# Shaping a two-helix minibinder against carbonic anhydrase

The target, carbonic anhydrase: MILKEILAANKLFVSEYKDLIKKVSSKPKKQVAIFTCMDTRLVEFLEPALGIRRGDAKIIKNAGNTIRDGCTDVIRSLAAAVYLMGVKEILVIGHLDCGMATVEEGVLITRMREAGVPEEELQNMNILAWIGSFNDTEENIRHAVETIRRSPLIPREVPVHGLLFCPDNGEIRVVVNGYAPNTEG

The starting binder, 71 residues long: NSDEEAARDARRLRRLRRELRRLKRQLRAAMRREARGEGGEAVEEEIQRLRRRIDEVLYDLAEVMFRMEQR

Folding the sequences together gives this model.
């Protein structure tokens, strides 16, 4: 069902728009990479709230804008943005009311089991750590910023900022100012 | 009921298509002004506004057309 809807919408979009689409470079005009949450409320809302338009930024999303221990995919994507796409600054943007801050282990395990995930798989993982749940949204943002800053693969001169976004009204607060000196080591 | 729903969809489809044609004309005109160097930030903002409005109209058109196909 959804595939059919998407293909129909795409056919309409291309037929109406193809002569009017502005070509943009794959190198982001604002030289910024944004790491943020996959929350559906951010789609087509976060970008205008930040003045970000098509062609301006690289955007990387996962569940909860979390960088888990031993997981390299976010760092790899940011490194590609910096070294290959001319990114000079990084923003980590978390948001209020994030579903990853309220994950209940028992509910998650029960649903996975009901979907047929083998019991062996469920018992061999720390499921809250695996999914990247957290208790404190601002601390999760700070942790991600620190993880990026400490990576030997990210140049030290690249500022890494942490922001908190309100999905209900678009308001931004600064959690980490990447231009400020580190206060503690 | 179903006849009334089909009539509402047909009216909305016609309205959306008229709106889309109008927006595309405005966008072409703005793009021509930009190409002639007559703009600046104001013309760029107008182009972005028109593209956003066109995206909204295309979303509504796709929804209406898909609903009509399912009947």

The site was a largely helical stretch near the target's N-terminus, running from Lys4 to Leu20, together with the loop residues Ile21, Lys22, Glu44 and Arg53. The binder's first helix lay against target Glu16 and Leu20, while its second ran from target Arg53 past Tyr17 and Leu12 to Glu5.

All structures and changes in binding described here came from computation, not experiment. Each candidate was made from, and compared with, the best design up to that point, called the parent sequence. Swaps always refer to the binder.

## The edges of the site and the Glu16 contact

The first candidate, A7R + Q48D + E69D, left predicted affinity essentially unchanged. Binder Gln48 had rested against target Arg53, and aspartate added a salt bridge there, while positions 7 and 69 had no stable contact before or after. The new charge pair brought no net gain in this combination, and the starting design remained the parent sequence.

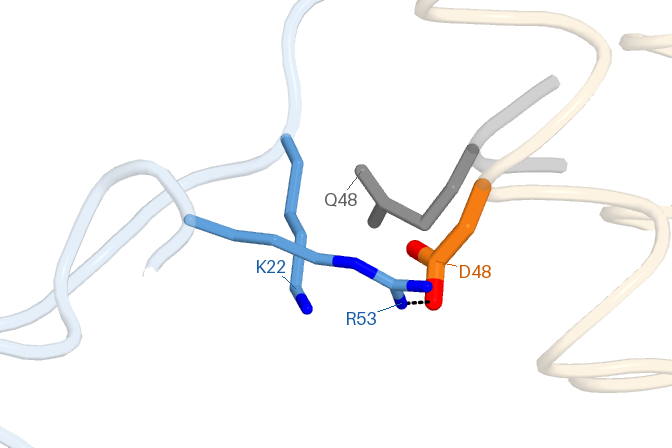
Q48D beside target Lys22 and Arg53, with the old side chain in gray, the new one in orange and target residues in blue. Dashes in these pictures mark polar contacts in a single prediction; the text follows the consensus of the predictions, so the two can differ.

E69A alone was about as likely to bind as the parent sequence, by the model. Neither glutamate nor alanine engaged the target consistently, so this charge appeared dispensable.

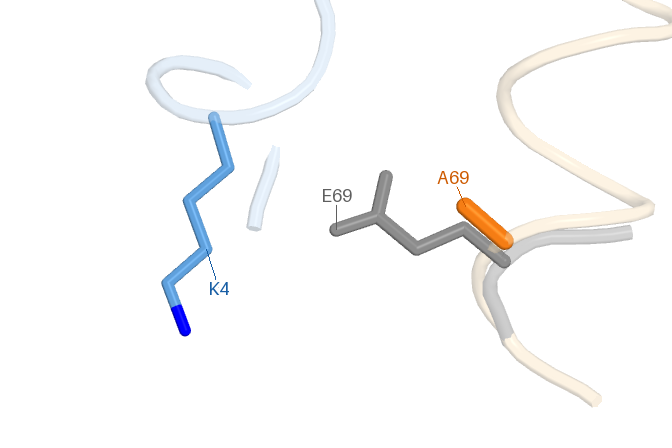
E69A, shown with target Lys4.

With K24A + E44Q, predicted affinity decreased sharply. Binder Lys24 had formed a salt bridge with target Glu16 and leaned on target Leu20, whereas binder Glu44 had only grazed target Lys29 and Arg53. The candidate could not be placed reliably on the target. Losing the lysine was the likelier cause, although the paired swaps left that unproven.

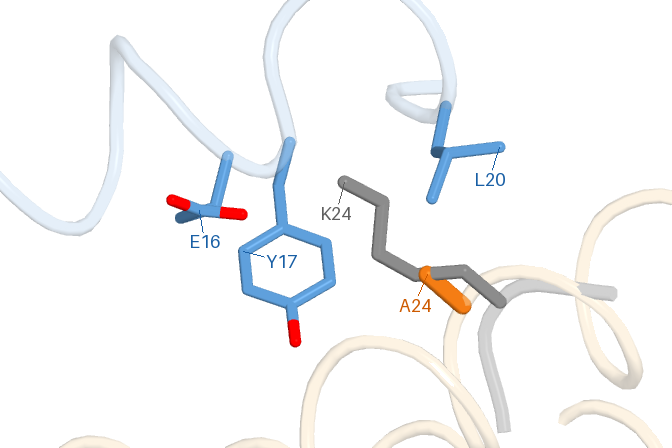
K24A near target Glu16, Tyr17 and Leu20.

## The second helix, from Ala9 to Arg53 of the target

R51P + A62Y + E69S was predicted to diminish binding. In the parent sequence, Arg51 hydrogen-bonded to the backbone of target Leu20 and lay against target Lys22, Ala62 sat on target Ala9, and Glu69 had no lasting partner. The new complex was too uncertain to show which swap was responsible.

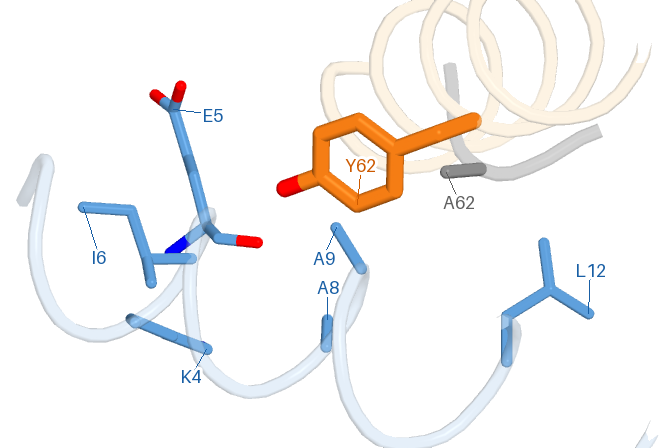
A62Y among target Lys4, Glu5, Ile6, Ala8, Ala9 and Leu12.

Tested by itself, R51P made little difference to predicted affinity and was not kept. The arginine's contacts gave way to a backbone hydrogen bond with target Tyr17. Elsewhere, binder Glu34 paired with target Lys22 and binder Gln48 hydrogen-bonded to target Arg53, perhaps compensating. Proline usually strains a helix, but it did not by itself explain the preceding result.

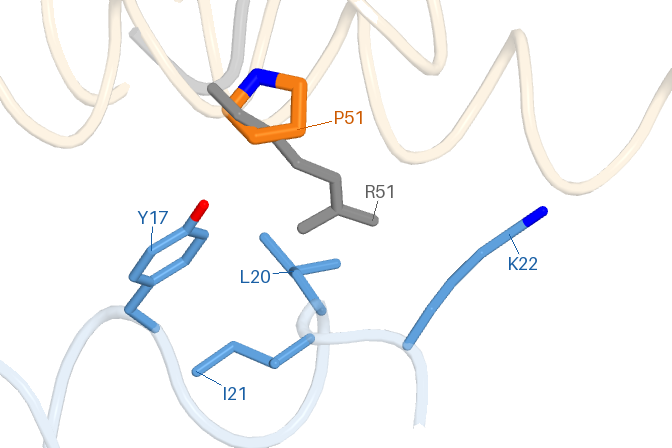
R51P with target Tyr17, Leu20, Ile21 and Lys22.

For E44D + E45Q + Q70K, the model indicated no real change in binding. Binder Asp44 formed a salt bridge with target Arg53, which the glutamate had only brushed, and positions 45 and 70 stayed out of steady contact. Binder Glu34 also paired with target Lys22, and binder Arg52 no longer sat near the like charge of Arg53. Exposed charge pairs compete with water, which may explain why these changes yielded so little.

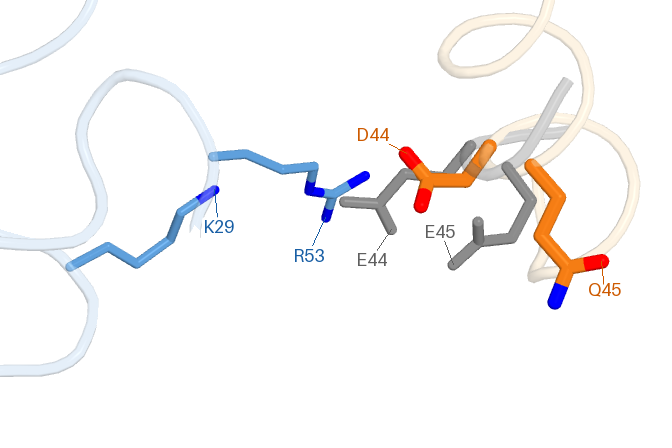
E44D and E45Q near target Lys29 and Arg53.

Q48D + D55R was predicted to boost binding, and this candidate became the parent sequence. Asp48 again bridged to target Arg53. Binder Asp55 had scarcely reached target Phe13 and Tyr17, but the longer arginine lay against Tyr17, and binder Tyr59 gained a hydrogen bond to target Glu44. Arginine suits aromatic neighbors because its flat, charged tip can rest on a ring. Since Q48D had appeared earlier without benefit, D55R was the more plausible contributor, though it was never tested alone.

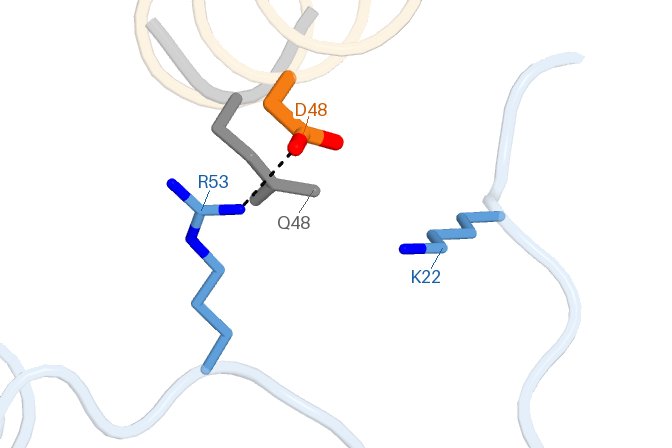
Q48D alongside target Lys22 and Arg53.

## Around Glu16 and Leu20 of the target

The candidate carrying K24L + D48E + R51F was far less likely to bind, by the model, and had no dependable docked arrangement. Binder Lys24 had held target Glu16 by both a salt bridge and a backbone hydrogen bond, and binder Arg51 had bonded to the backbone of target Leu20. Hydrophobic side chains could supply none of these bonds. The acid facing target Arg53 was lengthened too, so the loss could not be assigned to one swap.

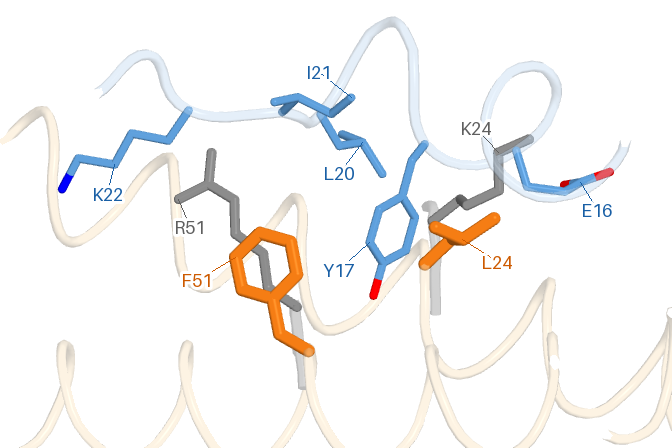
R51F and K24L with target Glu16, Tyr17, Leu20, Ile21 and Lys22.

A7R on its own left predicted binding where it was. Both alanine and arginine stayed clear of the target, giving the added charge no partner there.

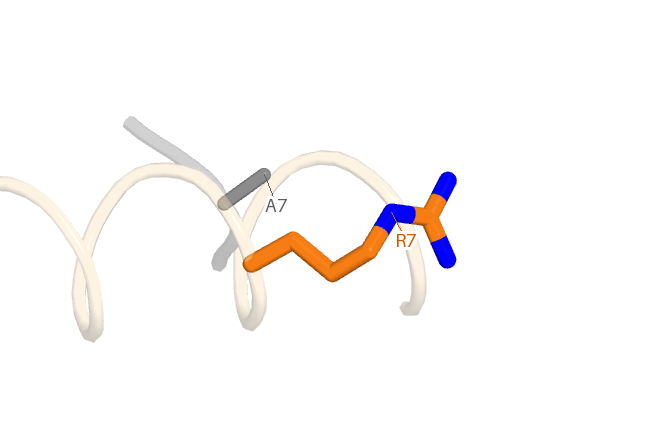
A7R, with no target residue near enough to be drawn.

Predicted affinity decreased with L20F. Phenylalanine touched target Glu16 just as the binder's leucine had, but binder Leu58 lost its contact with Glu16, and binder Glu56 came near the like charge of target Glu44. The bulkier ring may have nudged the helices out of position.

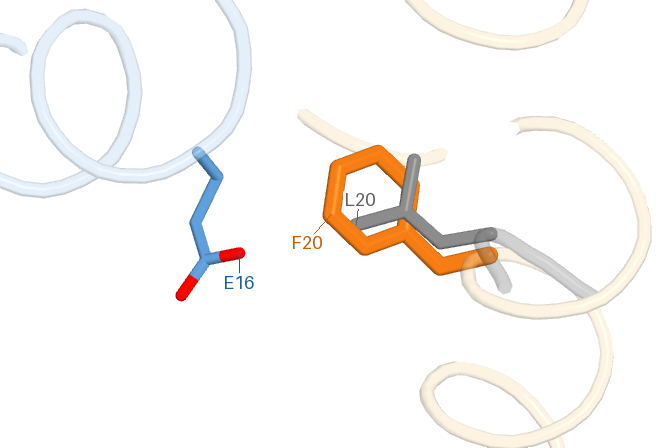
L20F against target Glu16.

K24H was predicted to diminish binding severely, leaving the binder's placement uncertain. This single swap isolated the lysine that had bonded to target Glu16 and rested on target Leu20. Histidine is shorter and mostly uncharged at neutral pH, so the position seemed to need reach and positive charge, as the alanine and leucine candidates had also suggested.

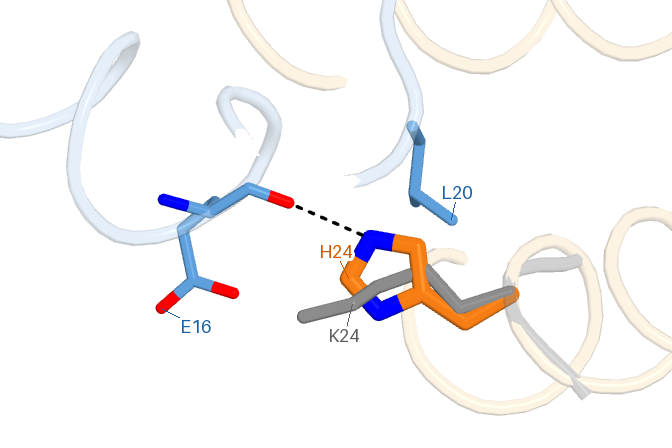
K24H near target Glu16 and Leu20.

L27I produced a large increase in predicted affinity and was carried into the parent sequence. Isoleucine contacted target Leu20 as leucine had, but its surroundings shifted. Binder Met31 now met that target residue, while binder Lys24 and Arg28 came off it. Binder Asp48 gained a salt bridge to target Lys22, although binder Arg51 also drew near that positive charge. Isoleucine branches closer to the backbone, and this shape may have seated the helix better, but the contacts only partly explained so large a gain.

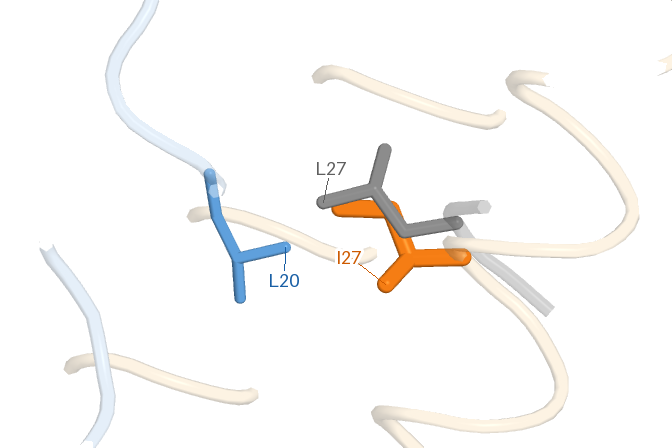
L27I against target Leu20.

## Along the target's N-terminal helical face

A62Y, now alone, made the binder less likely to bind, by the model. Alanine had touched just target Ala9, whereas tyrosine spread over target Glu5, Ala8 and Ala9 and hydrogen-bonded to the Glu5 backbone. Binder Lys24 regained target Leu20, but binder Leu58 lost target Leu12, and binder Phe66 lost target Met1 and Lys4. The ring probably acted as a wedge, making its own contacts at its neighbors' expense.

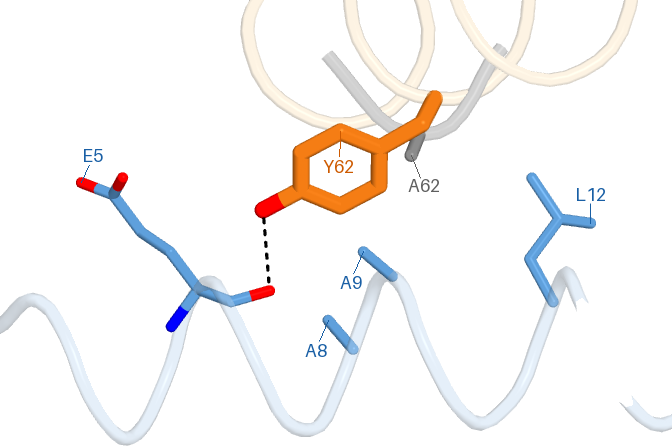
A62Y with target Glu5, Ala8, Ala9 and Leu12.

Predicted affinity fell steeply for I54L + A62V. Binder Ile54 had spanned target Tyr17 and Leu20, but leucine kept only Tyr17. Val62 reached target Leu12 as well as Ala9, while binder Met65 lost Leu12. Binder Lys24 also lost its hydrogen bond to the backbone of target Glu16. New packing by binder Lys24 on target Leu20 and binder Leu58 on target Phe13 evidently did not compensate. Either swap could have spoiled the fit.

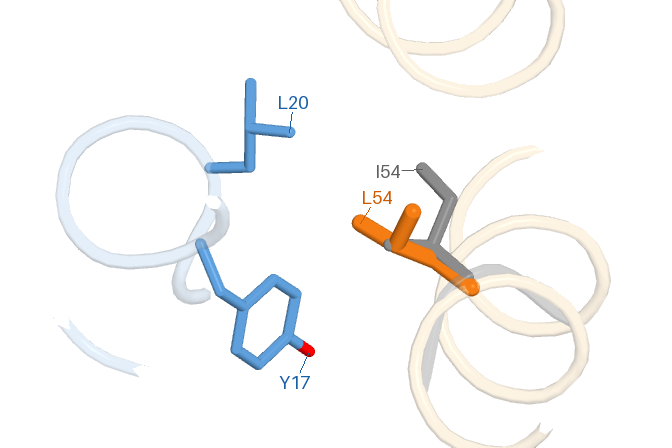
I54L beside target Tyr17 and Leu20.

R17K + K24I was likewise predicted to diminish binding greatly. Binder position 17 made no steady contact with either side chain. Ile24 only skimmed target Glu16 and Leu20, forfeiting the lysine's salt bridge and hydrogen bond, and binder Phe66 slipped off target Met1. The result agreed with every other replacement of Lys24.

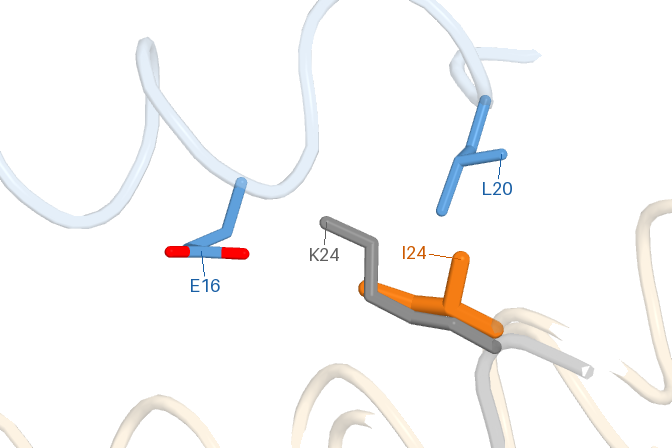
K24I near target Glu16 and Leu20.

## Positions outside the contact surface

With R12E + E56G + E63P, predicted affinity increased, and all three swaps entered the parent sequence. None of these positions held a stable contact before or after. Elsewhere, binder Lys24 packed against target Glu16, binder Leu58 gained target Phe13, and binder Phe66 traded target Met1 for Ala8, while the bridge from binder Asp48 to target Arg53 disappeared. Glycine and proline might have let the second helix adjust, but the contacts established neither a cause nor a responsible swap.

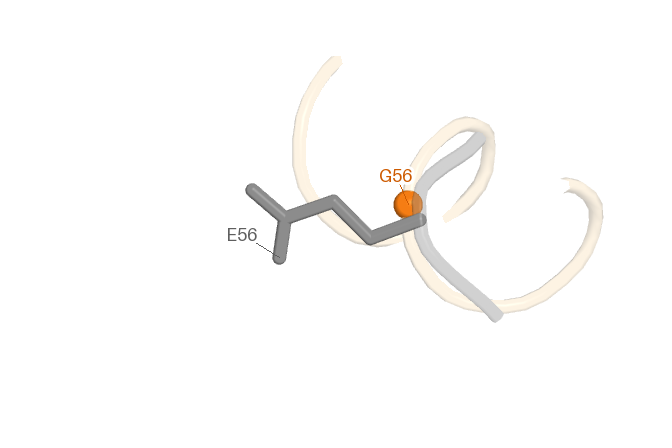
E56G, with no target residue within drawing range.

N1S + A7R + E41Q had no appreciable effect on predicted binding and was set aside. Old and new side chains alike lacked a steady partner on the target.

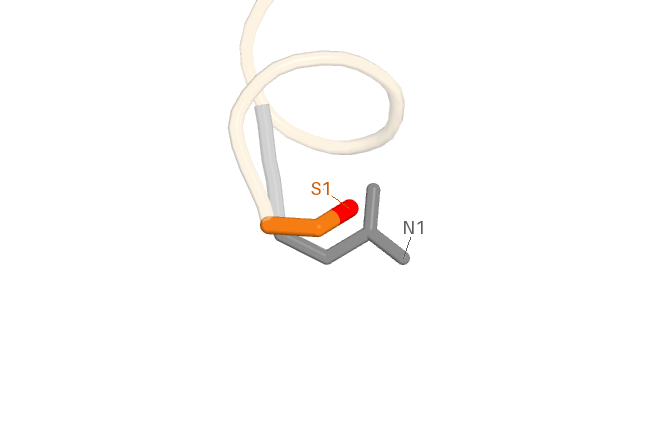
N1S, with no target residue close enough to show.

## What the target wants from a binder

The best design overall carried R12E + L27I + Q48D + D55R + E56G + E63P. It had a confidently modelled interface and was predicted to bind far better than the starting design.

Its sequence: NSDEEAARDARELRRLRRELRRLKRQIRAAMRREARGEGGEAVEEEIDRLRRRIRGVLYDLAPVMFRMEQR

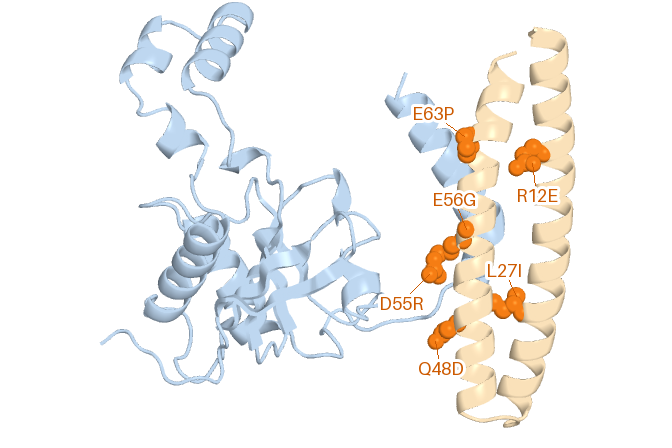
The whole final complex, with the target in pale blue, the binder in pale orange and side chains that differ from the start as orange spheres.

The predictions most clearly favored lysine at binder position 24, long and charged enough to engage both the side chain and backbone of target Glu16. Beside it, they preferred leucine to phenylalanine at binder position 20. Target Leu20 was covered by the binder's aliphatic Ile27, Met31 and Ile54, with isoleucine strongly preferred to leucine at 27.

On the second helix, the favored design set Arg55 and Leu58 against target Phe13 and Tyr17, Leu61 and Met65 against target Leu12, and Phe66 against target Lys4, Glu5 and Ala8. Position 62 fared best as a small alanine opposite target Ala9. At the rim, binder Arg28, Glu45 and Asp48 paired with target Asp19, Arg53 and Lys22, respectively, although added salt bridges did not reliably raise predicted affinity.

The predictions argued against replacing Lys24, enlarging positions 20 or 62, or combining I54L with A62V. They favored a close fit along both helices over extra contacts at any single position.